# Mutating a nanobody against a Streptomyces RelE/ParE family toxin

The target was a type II toxin-antitoxin system RelE/ParE family toxin from Streptomyces.

Target sequence: MTATAPGYTHVFSVEARAEYQGLSPQDRALVDMAVGLLEKDPYPDKGTAPEGPDARRAFINGDLSLRYGVHRHHLVIAEINGRADRDFLFGSDR

Starting nanobody, numbered sequentially along the chain: QVQLVETGGGLVQPGGSLRLSCTASGFTDNQFLRTWYRQAPGKQRELVAVILRSSTNGNYTDSVRGRFTISRDNTKNMVYLQMNSLKPEDTAVYYCNVPDTTSWGQGTQVTVSS

Structure prediction before any mutation:
């Protein structure tokens, strides 16, 4: 039985995994759900933009974005940029 | 500046249905993801459902999967949440959001009670 469309499997870079672990549980859930949608369609018509020749940026909410790329069967999450990282560094979240 | 207005909440008995609407204005064309959250009394705001701007299928938290359906109308900048088989645990203020803002609307209250 063949699948209707090939899916991608995501992997986090070392940097992105560290950023992911630093997110709140709520933001991790949002990233998980958004990555699941990108695994099925890494090139949405709108809402993502090229960021150099091999990467794209997806804006998850007003605080979060992902830098990602497709390599063979993998959706590589290269960066997760979020307000939680800025707030942690400047102390507004504690 | 982005403005978000949630409507459609109300008081309903368990097993009932409600359809929430979200009007968004002032946002840019960078709207990858449309989102519903909810916040029950004394709890943190939690994710409920997401949908891509370009898709008819959404993704959901486990507690609502099969009961709630997220949809959108891009020409009207609307997103909807159809809520069926409502349970007391669904009682919360429901909020929508878009990637263009960190601001929240007033939300719409959903109360599921006998």
């Amino acid at each position: 039985m063949t699948a209707t469309a090939p899916g991608y499997t995501h992997v986090f870079s070392v940097e992105a995994r560290a950023e992911y672990q630093g997110l709140s549980p709520q933001d991790r859930a949002l990233v998980d759900m958004a990555v699941g949608l990108l695994e099925k369609d890494p090139y949405p018509d709108k809402g993502t933009a090229p960021e150099g020749p091999d990467a794209r940026r997806a804006f998850i909410n007003g605080d979060l974005s992902l830098r990602y790329g497709v390599h063979r069967h993998h959706l590589v999450i290269a960066e997760i940029n979020g307000r939680a990282d800025r707030d942690f560094l400047f102390g507004s979240d504690r | 500046q982005v403005q978000l207005v949630e409507t459609g909440g109300g008081l309903v008995q368990p097993g009932g249905s409600l359809r929430l609407s979200c009007t968004a204005s002032g946002f840019t064309d960078n709207q990858f993801l449309r989102t519903w959250y909810r916040q029950a009394p004394g709890k943190q705001r939690e994710l409920v459902a997401v949908i891509l701007r370009s898709s008819t299928n959404g993704n959901y938290t486990d507690s609502v999967r099969g009961r709630f359906t997220i949809s959108r109308d891009n020409t009207k900048n609307m997103v909807y949440l159809q809520m069926n088989s409502l349970k007391p645990e669904d009682t919360a203020v429901y909020y929508c959001n878009v990637p263009d803002t960190t601001s929240w609307g007033q939300g719409t209250q959903v109360t599921v009670s006998s």

Every structure and effect reported here came from computational prediction, and none was measured.

## Step 1. Leu33Met and Asn59Met

Consider Leu33Met in CDR1 together with Asn59Met in CDR2. Relative to the starting design, which served as the first template, predicted affinity was lowered.

Binder Leu33 had rested against target Ile60. Binder Asn59 had lain against target Met33 and Leu37 and formed a hydrogen bond to the Met33 backbone. The variant could not be placed reliably on the target. Methionine cannot replace the hydrogen bonding of an amide, which may have mattered, but the two mutations could not be judged separately. Neither was kept.

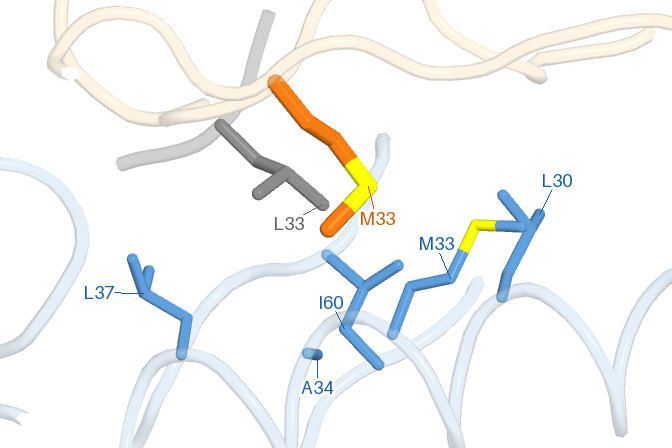
Leu33Met near target Leu30, Met33, Ala34, Leu37 and Ile60, with the old side chain gray, the new one orange and target residues blue. Throughout, dashed lines are the polar contacts of just the one model drawn; the text counts only contacts that most of the models share.

## Step 2. Arg53Lys

With Arg53Lys in CDR2, the predicted association with the target seemed to deteriorate.

Binder Arg53 had leaned on target Lys46 despite their like charges. Lysine kept the positive charge but lacked the flat guanidinium group, which may lie more comfortably along a neighboring side chain. No dependable bound structure emerged to check that idea, and arginine stayed.

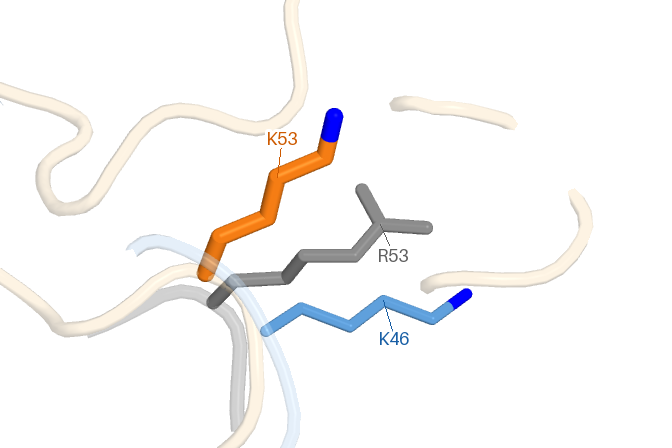
Arg53Lys beside target Lys46.

## Step 3. Pro99Gly

I'd call Pro99Gly in CDR3 a predicted winner for binding the target.

Binder Pro99 had touched target Ile60 and Asn61 and made a backbone-to-backbone hydrogen bond with Gly62. Glycine gave up the ring contacts but preserved that bond. Elsewhere, binder Phe32 gained a backbone hydrogen bond with target Phe59, binder Gln44 gained a hydrogen bond to target Gln26, and binder Thr101 met target Asn61. Removing the rigid ring probably let the binder settle closer to the target's strand. This variant became the template.

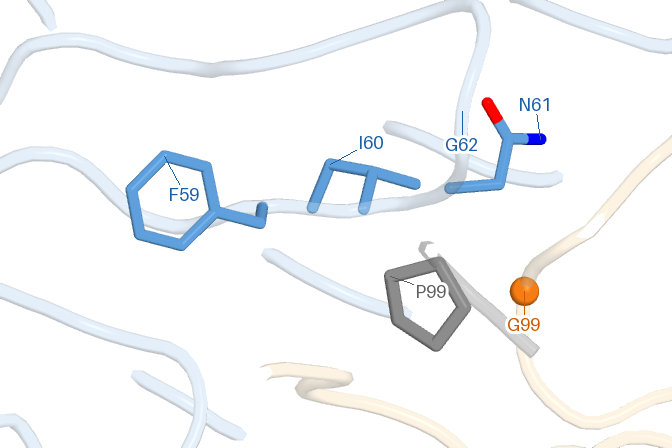
Pro99Gly with target Phe59, Ile60, Asn61 and Gly62.

## Step 4. Gly99Tyr

For the variant Gly99Tyr, the prediction was a binder likely looser than the template.

Tyrosine only grazed target Asn61 and Gly62, and the backbone bond to Gly62 disappeared. Binder Phe32 also lost its contact with target Leu38 and its backbone bond with Phe59. A bulky side chain here apparently disturbed the close approach of the two backbones while offering little in return. Gly99 was retained.

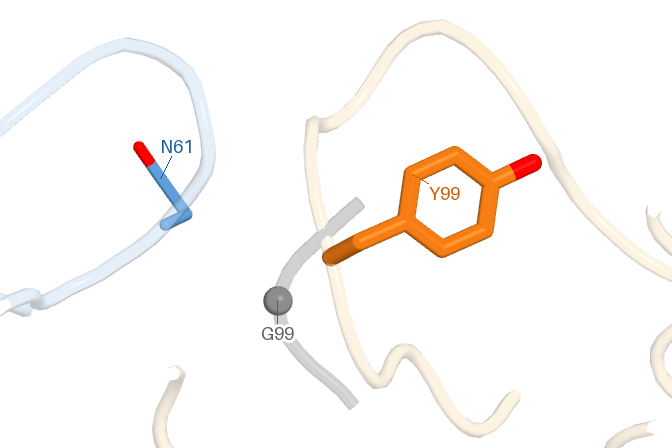
Gly99Tyr next to target Asn61.

## Step 5. Ser55Leu

The likely effect of Ser55Leu in CDR2 was weaker predicted binding.

Binder Ser55 had just brushed target Asp41. Leucine made fuller contact with Asp41 and reached Leu37, and neighboring binder Ser54 gained a hydrogen bond to Asp41. However, Ser54 left target Asp45, binder Thr101 lost contact with target Asp63, and the backbone bond between binder Phe32 and target Phe59 broke. The added bulk may have shifted the binder, trading distant contacts for local ones. The mutation was dropped.

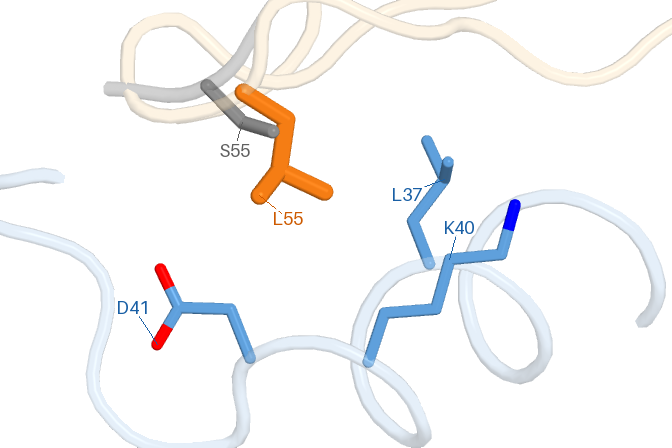
Ser55Leu among target Leu37, Lys40 and Asp41.

## Step 6. Gly58Asp and Asn59His

Gly58Asp and Asn59His, both in CDR2, together weakened predicted binding to the target.

Binder Gly58 had been in marginal contact with target Leu37. Aspartate skimmed Leu37 and Lys40 without forming a salt bridge. Histidine at binder position 59 still covered target Met33 and Leu37 but lacked asparagine's hydrogen bond to the Met33 backbone. Binder Gln31 gained contact with target Asn61, while binder Phe32, Gln44 and Thr101 lost their links to target Thr48, Gln26 and Asp63, respectively. The missing bond at position 59 was a plausible cause, though neither mutation was isolated. The template stood.

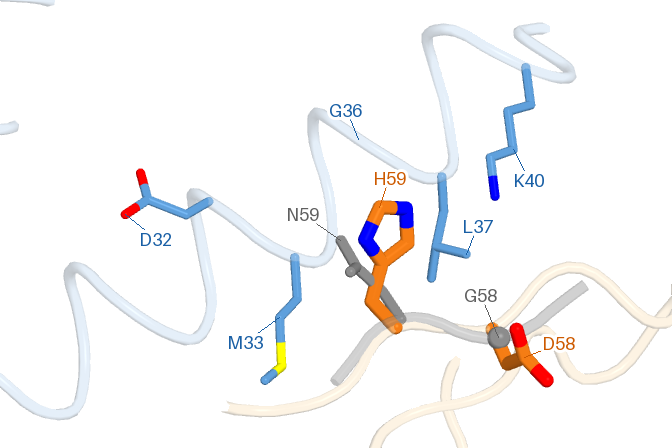
Gly58Asp and Asn59His near target Met33, Gly36, Leu37 and Lys40.

## Step 7. Ser54Asn

Consider Ser54Asn in CDR2. Relative to the template, predicted affinity was neither raised nor lowered.

Binder Ser54 had sat against target Pro44 and Asp45, and asparagine kept only the Asp45 contact. This polar stretch of target loop seemed to accept either small polar side chain. With nothing gained, serine remained.

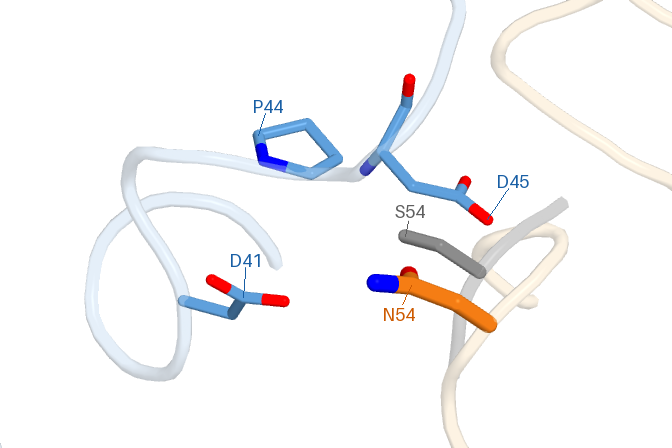
Ser54Asn beside target Asp41, Pro44 and Asp45.

## Step 8. Leu33Asn and Gly99Ala

With Leu33Asn in CDR1 and Gly99Ala in CDR3, the predicted association seemed to deteriorate sharply.

In the template, binder Leu33 lightly touched a nonpolar patch of target Leu30, Ala34, Leu37 and Ile60, and binder Gly99 held the backbone bond to target Gly62. The variant had no trustworthy binding position. An amide would be poorly suited to that greasy patch, and even a methyl group might crowd position 99, but either or both could have been responsible. Both were discarded.

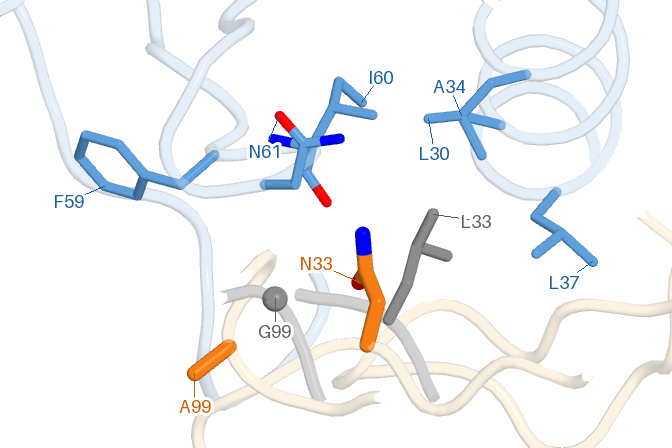
Leu33Asn and Gly99Ala laid onto the earlier design's pose, near target Leu30, Ala34, Leu37, Phe59, Ile60 and Asn61.

## Step 9. Val50Ile and Ile51Tyr

I'd call the CDR2 pair Val50Ile and Ile51Tyr a heavy loser for predicted binding.

Binder Val50 had nestled against Met33 and Leu37 on the target's helix, while binder Ile51 had made only glancing contact with Leu37. The variant's placement was too uncertain to read new contacts. Both mutations added bulk, which could have crowded the helix or, since position 51 usually points into a nanobody's core, distorted CDR2. The template was unchanged.

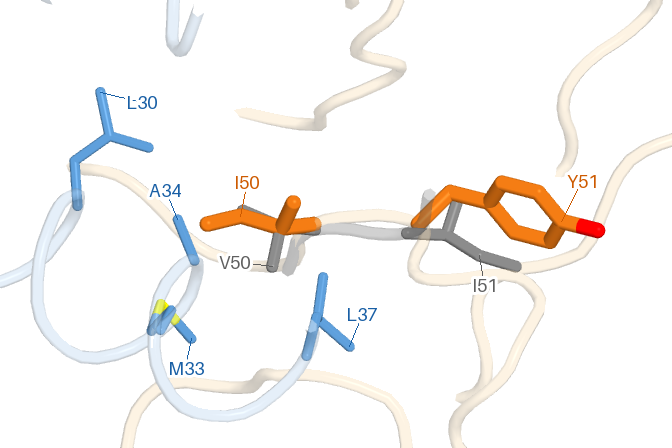
Val50Ile and Ile51Tyr laid onto the earlier design's pose, by target Leu30, Met33, Ala34 and Leu37.

## Step 10. Asn59Val

For the variant Asn59Val, the prediction was a binder likely far looser than the template.

Valine removed the amide that had bonded to the backbone of target Met33 and put a branched, nonpolar group beside Met33 and Leu37. No credible complex resulted. This single mutation showed that position 59 mattered in its own right. Along with the methionine and histidine variants, it suggested that asparagine's size and polarity suited this spot. Asn59 stayed.

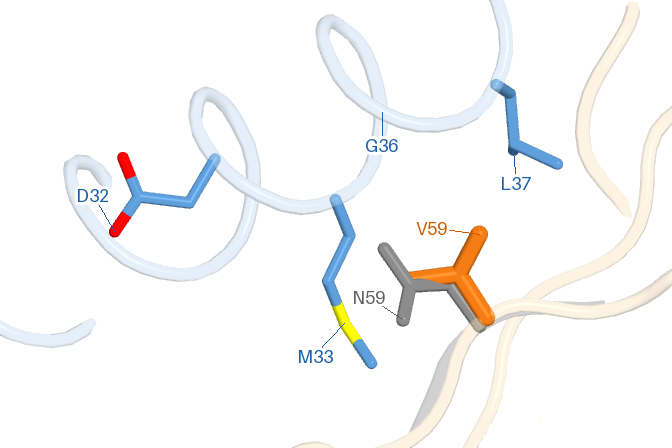
Asn59Val near target Asp32, Met33, Gly36 and Leu37.

## Step 11. Asp29Pro and Gly58Ser

The likely effect of Asp29Pro in CDR1 with Gly58Ser in CDR2 was stronger predicted binding.

Binder Asp29, salt-bridged to target Lys46 in the starting design, had only a faint contact with it in the template, and proline made no lasting target contact. Serine at position 58 grazed target Leu37 and Lys40. Binder Gln31 gained contacts with target Phe59 and Ile60, while binder Thr101 lost one with target Asp63. The mutated residues' own contacts did not explain the gain. Both mutations restrict backbone freedom and may have steadied their loops, but neither could be credited alone. Both entered the template.

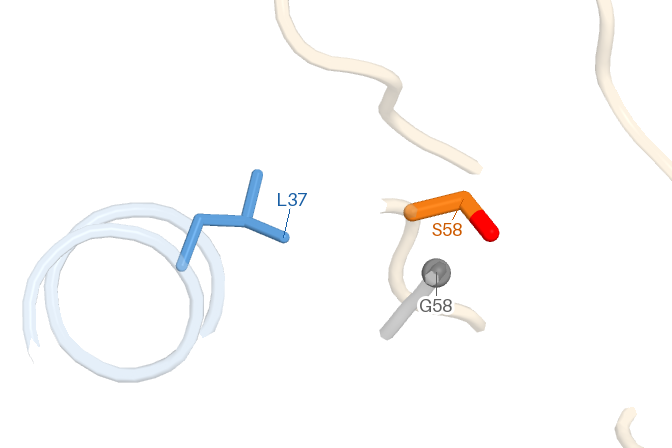
Gly58Ser beside target Leu37.

## Step 12. Phe27Leu

Phe27Leu in CDR1 left predicted binding to the target essentially unchanged.

Neither phenylalanine nor leucine held a persistent contact with the target, consistent with a nonpolar position lying outside the interface. Phe27 was kept.

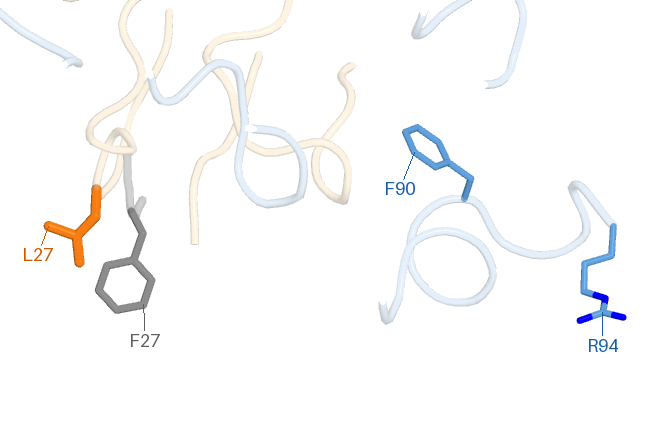
Phe27Leu with target Phe90 and Arg94.

## Step 13. Leu52Phe

Consider Leu52Phe in CDR2. Relative to the template, predicted affinity was greatly lowered.

Binder Leu52 had pressed against target Leu37, and phenylalanine extended to Leu38 and Pro44 as well. Binder Phe27 and Leu33 gained contacts with target Phe90 and Ala34, respectively, but binder Phe32 lost target Thr48 and binder Ser54 lost target Lys46. The ring may have intruded on space near Leu38 that Phe32 already used, so more contact did not mean a better fit. Leucine was retained.

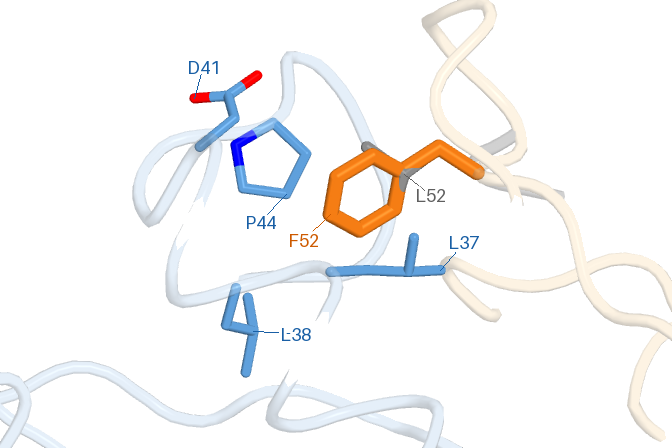
Leu52Phe among target Leu37, Leu38, Asp41 and Pro44.

## Step 14. Phe32Arg and Thr101Asn

With Phe32Arg in CDR1 and Thr101Asn in CDR3, the predicted association seemed to deteriorate severely.

Binder Phe32 had filled a largely nonpolar hollow lined by target Ala34, Leu38, Gly47, Thr48, Ala58, Phe59 and Ile60, and its backbone had bonded to Phe59. Binder Thr101 had touched target Asn61 and hydrogen-bonded to Asp63. The variant found no reliable docking position. Burying a charge in that hollow would be costly, making arginine the likelier cause, although it was not tested alone. Neither mutation was carried forward.

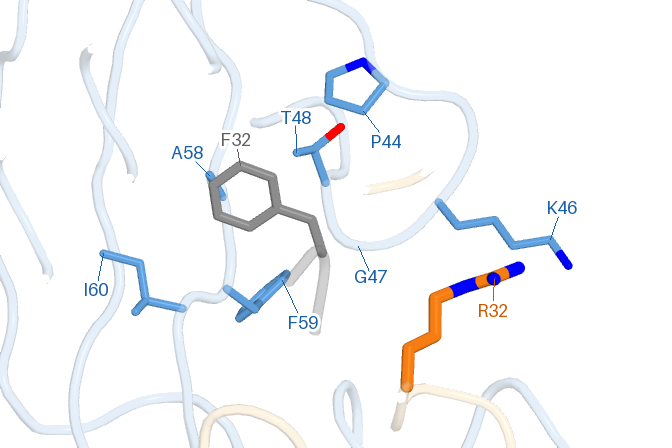
Phe32Arg laid onto the earlier design's pose, near target Pro44, Gly47, Thr48, Ala58, Phe59 and Ile60.

## Step 15. Phe32Leu

I'd call Phe32Leu in CDR1 a winner for predicted binding.

Leucine touched a smaller part of the hollow than phenylalanine had, namely target Leu38, Pro44 and Gly47, and it preserved the backbone bond with Phe59. Binder Asn30 gained a hydrogen bond to the backbone of target Gly47, while binder Gln31 came away from target Phe59 and Ile60. A smaller hydrophobic side chain perhaps fitted with less strain and let CDR1 approach Gly47. This variant became the template.

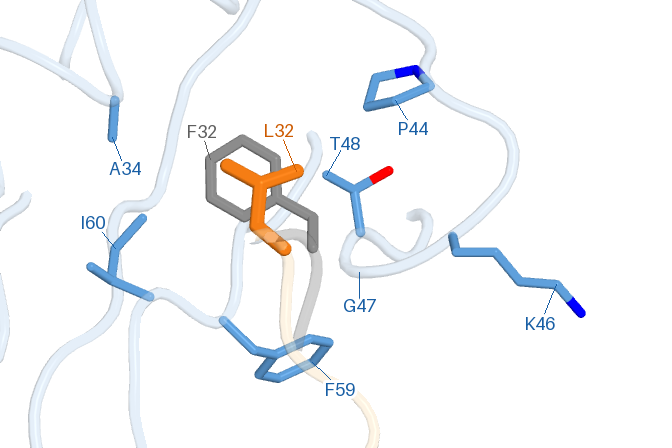
Phe32Leu near target Ala34, Pro44, Gly47, Thr48, Phe59 and Ile60.

## Step 16. Thr101Pro

For the variant Thr101Pro in CDR3, the prediction was a binder likely on par with the template.

Proline lost threonine's hydrogen bond to target Asp63, kept the contact with Asn61 and added one with Gly62. Binder Gln31 also regained target Phe59. The hydrogen bond was apparently either minor or offset by these contacts. Threonine stayed.

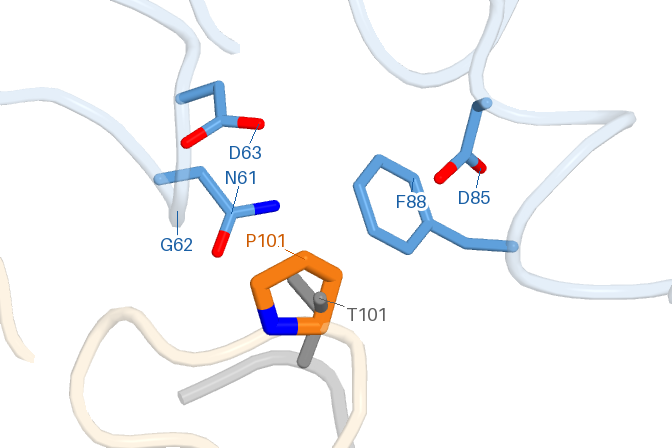
Thr101Pro near target Asn61, Gly62 and Asp63.

## The final design and what the target favors

The best design was the template from step 15, carrying Asp29Pro, Phe32Leu, Gly58Ser and Pro99Gly. Its interface was modelled with confidence, and its predicted binding was far better than that of the starting nanobody.

Final sequence: QVQLVETGGGLVQPGGSLRLSCTASGFTPNQLLRTWYRQAPGKQRELVAVILRSSTNSNYTDSVRGRFTISRDNTKNMVYLQMNSLKPEDTAVYYCNVGDTTSWGQGTQVTVSS

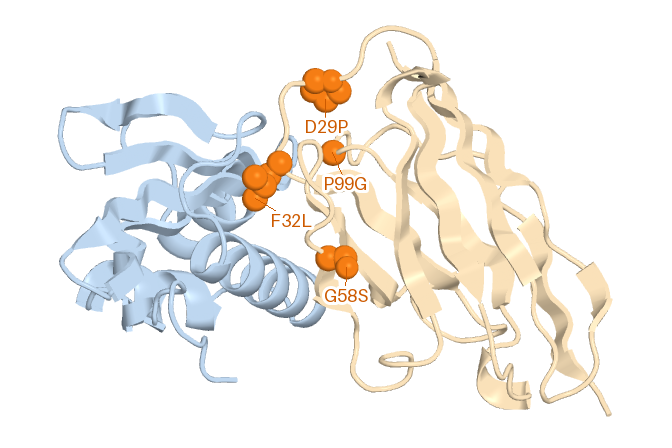
The whole final complex, with the target pale blue, the binder pale orange and the side chains that differ from the start as orange spheres.

The predictions favored moderately sized hydrophobic side chains against the target's helix. Binder Leu47, Val50 and Leu52 together covered target Ala29, Leu30, Met33 and Leu37, while binder Leu32 occupied the hollow by target Leu38, Pro44 and Gly47. Asparagine was preferred at binder position 59, against target Met33 and Leu37, although its early hydrogen bond was absent from the final model.

They also favored close backbone pairing, of binder Leu32 with target Phe59 and binder Gly99 with target Gly62, with no side chain at position 99. Around this core, binder Asn30, Arg45 and Ser54 made hydrogen bonds with target Gly47, Gln26 and Asp45, respectively, and arginine outperformed lysine at position 53 beside target Lys46. Binder positions 27, 54 and 101 each tolerated a substitution.

The predictions argued against an aromatic ring at binder position 52 or 99, leucine at 55, and valine at 59. On the weaker evidence of paired mutations, they also discouraged a charge at 32, a polar group at 33 and extra bulk at 50 and 51. Overall, they favored side chains that fitted without disturbing the backbone hydrogen bonds over larger ones that merely touched more of the target.